Researcher: The target is the tautomerase YolI from Actinomycetes, possibly just one domain of it: MPLIQVHLARDTFDKHHAAIGDAIHDAQIAALGIPADDRFQIFTPHDAGELKFDPAYNNVQRQNLLVVRVIAVHMYDVATKRKFFQAVVDRLEPLGIRPEDVLISLTENGFEDWYAGKL

The starting minibinder is: GLAEFKRAVRAAQRKVAVLQARVRDPDDKNLLRGAADMLAVLNLSEEGGPGDMARKTARQMIRRIKIRRAAQPGFARLYDALEQGLREILAQ

Modeller: The structures and outcomes here are computed rather than measured, with each substitution judged by its predicted interface.

Researcher: The first candidate is G34A, in the binder's second helix, where the glycine only grazes the target's H74. How does it fare?

Modeller: It ranks far worse, and the binder has no reliable predicted placement. The helix may lie so close to the target here that even a methyl group is too much.

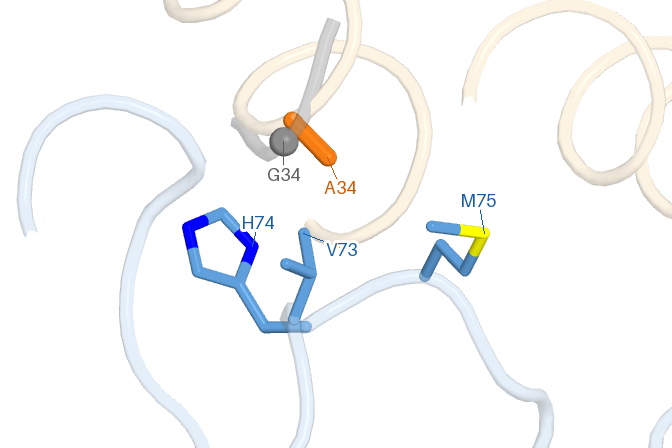
G34A near target V73, H74 and M75, with the old side chain gray, the new one orange and target residues blue. Throughout, dashed lines are the polar contacts of just the one model drawn; the text counts only contacts that most of the models share.

Researcher: What about G34Y, putting an aromatic ring at that same spot by H74?

Modeller: This also ranks far worse, again without a trustworthy pose. Since both a small and a large side chain cost so much, glycine's lack of bulk is probably what matters. G34 stays.

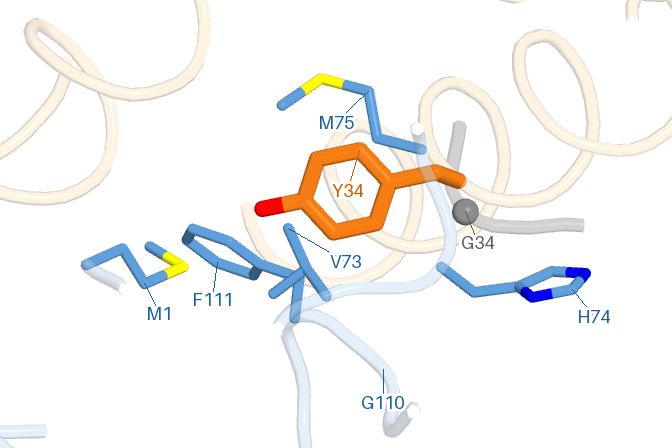
G34Y with target M1, V73, H74, M75, G110 and F111.

Researcher: In the binder's third helix, Q60 hydrogen-bonds to the backbone of target G33 and rests against M75. What does Q60Y do?

Modeller: The candidate ranks worse. Tyrosine keeps the M75 contact, reaches target P35 and hydrogen-bonds to target D38, but gives up the bond to G33. The flexible amide may suit that backbone better than a rigid ring does.

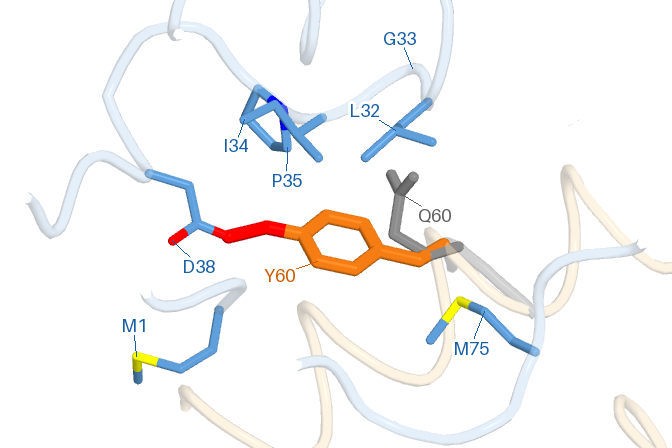
Q60Y with target M1, L32, G33, I34, P35, D38 and M75.

Researcher: Binder R63, a turn further along, also hydrogen-bonds to the G33 backbone. And R63S?

Modeller: The ranking is essentially unchanged. Serine makes no consistent contact with the target, so the arginine's bond seems to contribute little. The starting sequence remains the best design so far.

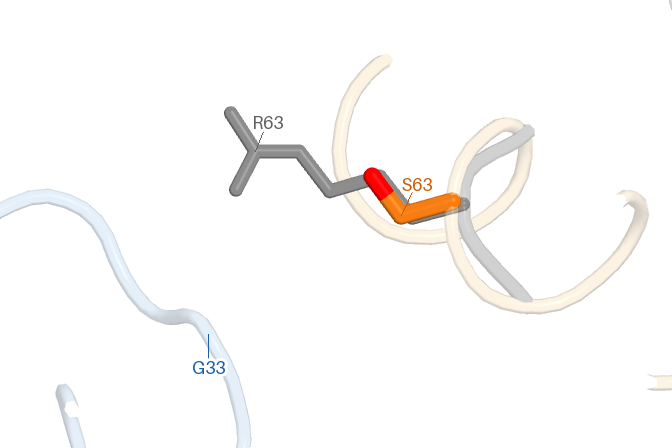
R63S beside target G33.

Researcher: Next is M61F, in the third helix, where the binder's methionine lies against target M75.

Modeller: That ranks better and becomes the best design so far. Phenylalanine still contacts M75. Elsewhere, binder R64 settles against target T80, while binder N30 and A54 lose their packing with target H74 and F111, respectively. The contacts alone don't explain the gain, but a broad, rigid ring plausibly gives the target's methionine a better surface to lie on.

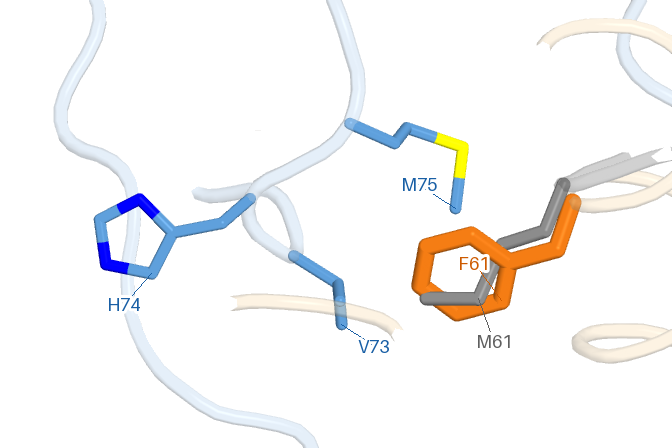
M61F with target V73, H74 and M75.

Researcher: With F61 in place, binder R64 touches target M75, Y76 and T80, hydrogen-bonds to T80 and forms a salt bridge with D77. What happens with R64Q?

Modeller: It ranks better, so the best design so far now carries both F61 and Q64. Glutamine keeps only the M75 and Y76 contacts, and binder R68 gains packing against target D77. Perhaps two neighbouring arginines crowd each other, and shortening one lets the other settle on the aspartate.

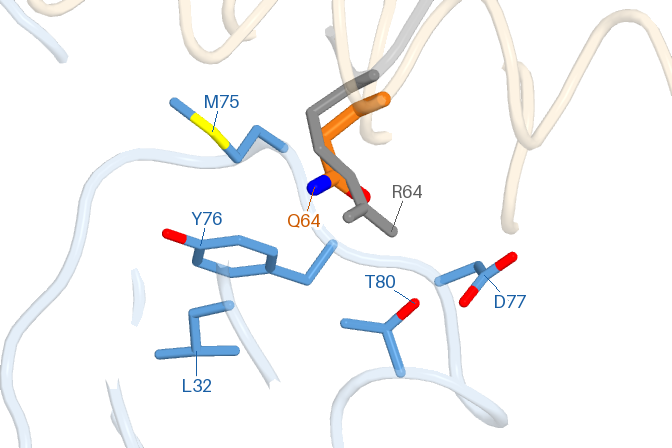
R64Q with target L32, M75, Y76, D77 and T80.

Researcher: In the second helix, binder D27 sits against target D77, which is also negative, and hydrogen-bonds to the backbone of V78. How does D27H compare?

Modeller: Far worse, with no dependable pose to inspect. Histidine removes the like-charge pairing, but it may be too bulky or wrongly shaped to take over the backbone bond.

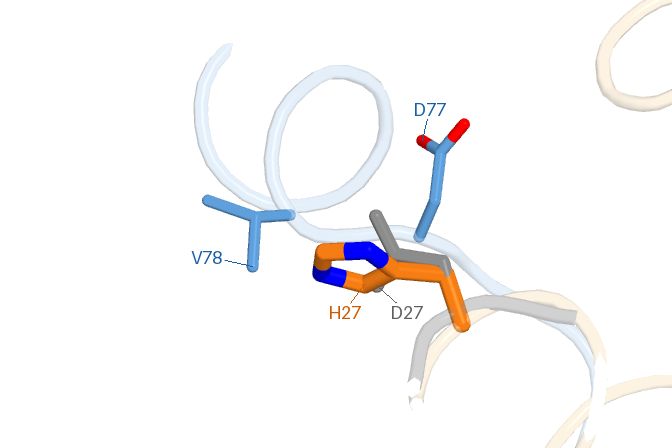
D27H with target D77 and V78.

Researcher: Binder R33, in the same helix, leans on target H74. What about R33K?

Modeller: It ranks about level, and R33 is retained. Lysine leans on H74 too, and binder K56 picks up a contact with target P35. Either long, positive side chain appears to serve here.

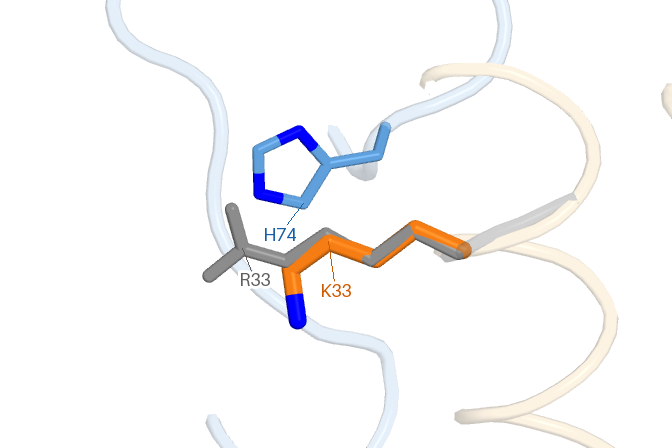
R33K beside target H74.

Researcher: Back at binder D27, with its D77 contact and its bond to the V78 backbone, what does D27A do?

Modeller: This candidate ranks far worse. Alanine still touches D77 but cannot make the hydrogen bond. New contacts from binder K56 to target P35, and from binder Q60 to target I34 and Y76, don't compensate. Alanine is small, so excess bulk is an unlikely explanation, which points to the lost bond.

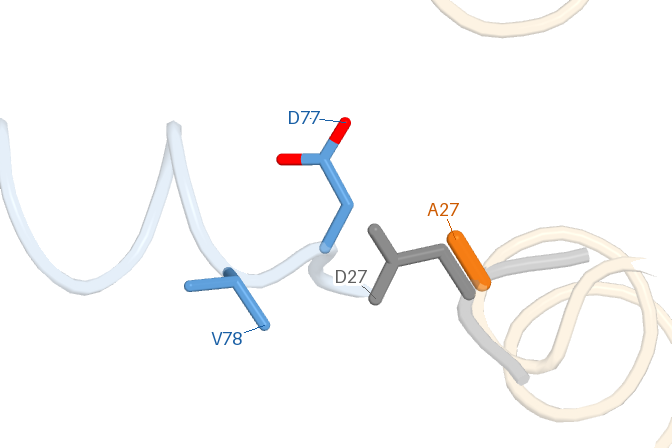
D27A with target D77 and V78.

Researcher: And D27V, a branched, nonpolar side chain in place of that aspartate by D77 and V78?

Modeller: It too ranks far worse, and the placement of the binder is uncertain. All three replacements lack the carboxylate, a good acceptor for a backbone NH. Its bond to V78 probably outweighs any repulsion from D77, so D27 stays.

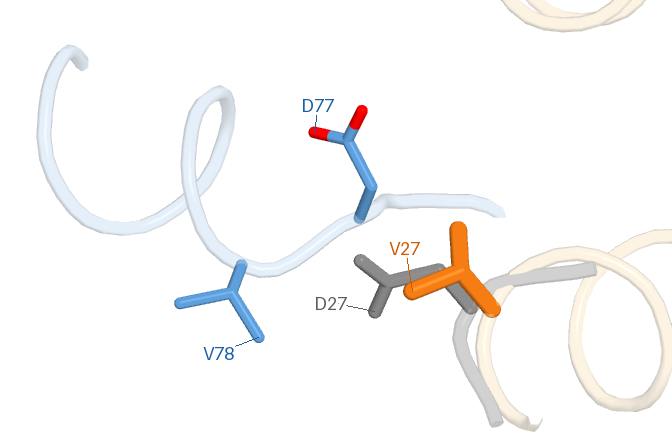
D27V with target D77 and V78.

Researcher: The binder's F61 rests on target M75. What is the effect of F61A?

Modeller: The result ranks far worse. Alanine hardly reaches M75, and binder L31 loses its contact with that methionine too, though binder K56 and Q60 gain contacts with target P35 and I34. The ring likely supports a shared hydrophobic seat for M75.

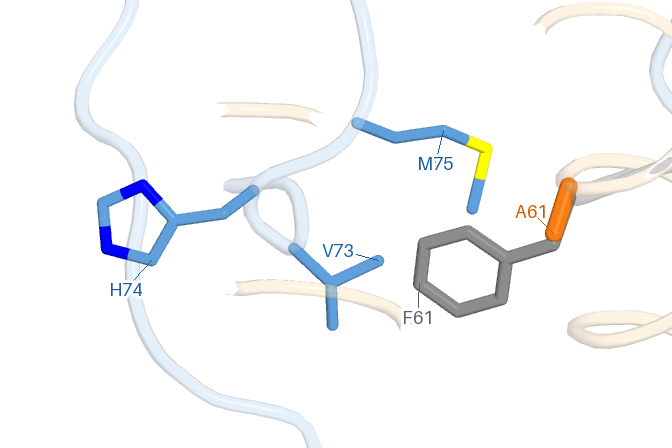
F61A with target V73, H74 and M75.

Researcher: Suppose the ring against M75 gives way to an amide, with F61Q?

Modeller: That ranks worse, though by less than alanine. Glutamine does reach M75, and binder M53, A54 and K56 add contacts with target W114, F111 and P35, respectively. Taken together, the variants suggest that this position needs both size and a nonpolar surface. F61 is kept.

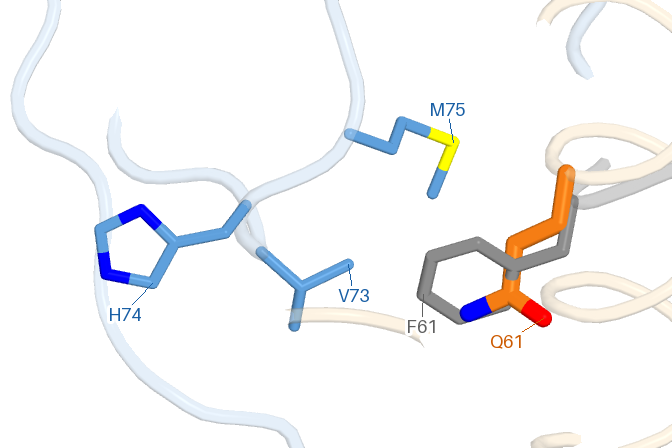
F61Q with target V73, H74 and M75.

Researcher: Binder R68, in the third helix, lies against target D77 and forms a salt bridge with it. How does R68Y rank?

Modeller: Far worse. Tyrosine still touches D77 and hydrogen-bonds to the backbone of M75 and D77, but it is neutral. The lost salt bridge is the likely cost, especially as Q64 offers no charge and the binder's own acidic D27 is close by.

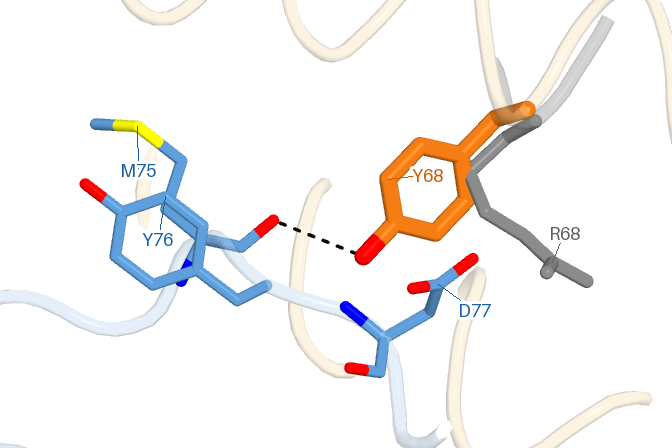
R68Y with target M75, Y76 and D77.

Researcher: Binder Q64 contacts target M75 and Y76. What comes of Q64I?

Modeller: It ranks worse than the best design so far. Isoleucine touches the same pair, and binder K56 and Q60 reach target P35 and I34, but binder L31 comes off M75. Branching near the backbone may disturb the fit around the methionine, where a slimmer glutamine sits more easily.

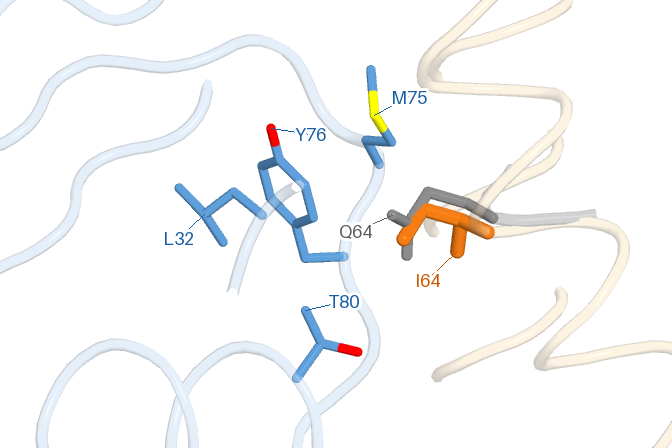
Q64I with target L32, M75, Y76 and T80.

Researcher: L31 itself meets target M75 from the binder's second helix. What about L31S?

Modeller: The substitution ranks far worse. Serine remains in contact with M75, and binder K56 gains target P35 while binder Q60 gains target I34 and Y76. A small, polar side chain presumably covers the methionine much less well than leucine does.

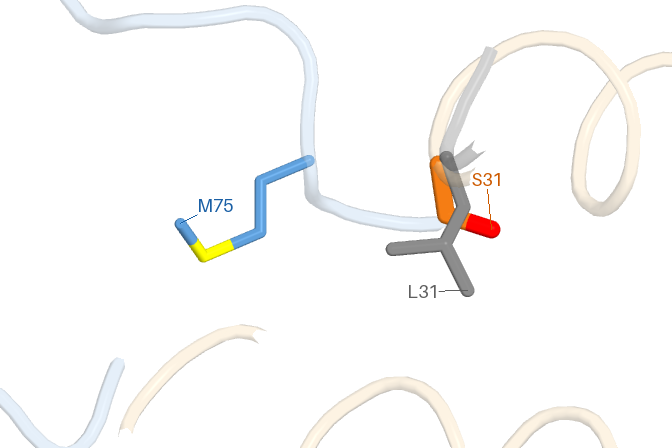
L31S beside target M75.

Researcher: Further along that helix, binder V41 sits against target F111 and E112. How does V41L do?

Modeller: It ranks worse, and valine stays. Leucine keeps the F111 contact but loses E112. Both residues are hydrophobic, so the difference is probably shape, with the compact valine fitting against both neighbours at once.

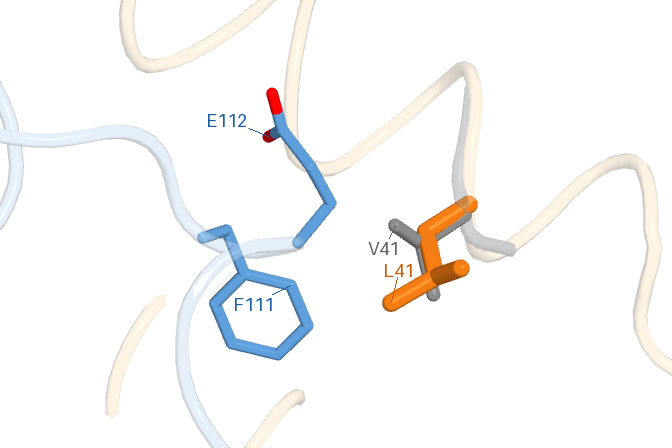
V41L with target F111 and E112.

Researcher: Which design comes out best overall?

Modeller: The one carrying M61F and R64Q. It ranks far better than the start, and its interface is predicted with confidence. Its sequence is: GLAEFKRAVRAAQRKVAVLQARVRDPDDKNLLRGAADMLAVLNLSEEGGPGDMARKTARQFIRQIKIRRAAQPGFARLYDALEQGLREILAQ

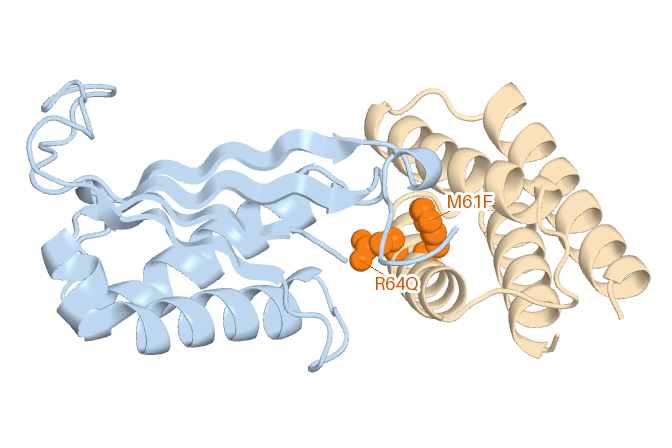
The final complex, with the target pale blue, the binder pale orange and the side chains that differ from the start as orange spheres.

Researcher: So what does this target want from a binder?

Modeller: The predictions favor a close fit around the target's loop from H74 to D77. Target M75 is best met by large nonpolar side chains, leucine at binder position 31 and phenylalanine at 61, flanked by glutamines at 60 and 64. Position 34 favors glycine, apparently to let the helix approach H74. At the loop's far end, the predictions favor aspartate at binder position 27 for the V78 backbone and arginine at 68 for target D77. By target F111 and E112, valine suits position 41 better than leucine.

Binder positions 33 and 63 look more tolerant, each on the evidence of one substitution. Binder N30, which hydrogen-bonds to target H74, Y76 and E108, is untested, as are binder M38, M53 and T57 against F111.

The predictions argue against adding bulk at 34, making 31 or 61 small or polar, putting isoleucine at 64, or trading the bonds made by 60 and 68 for a tyrosine's. They also argue against removing D27 merely because it sits beside another negative charge.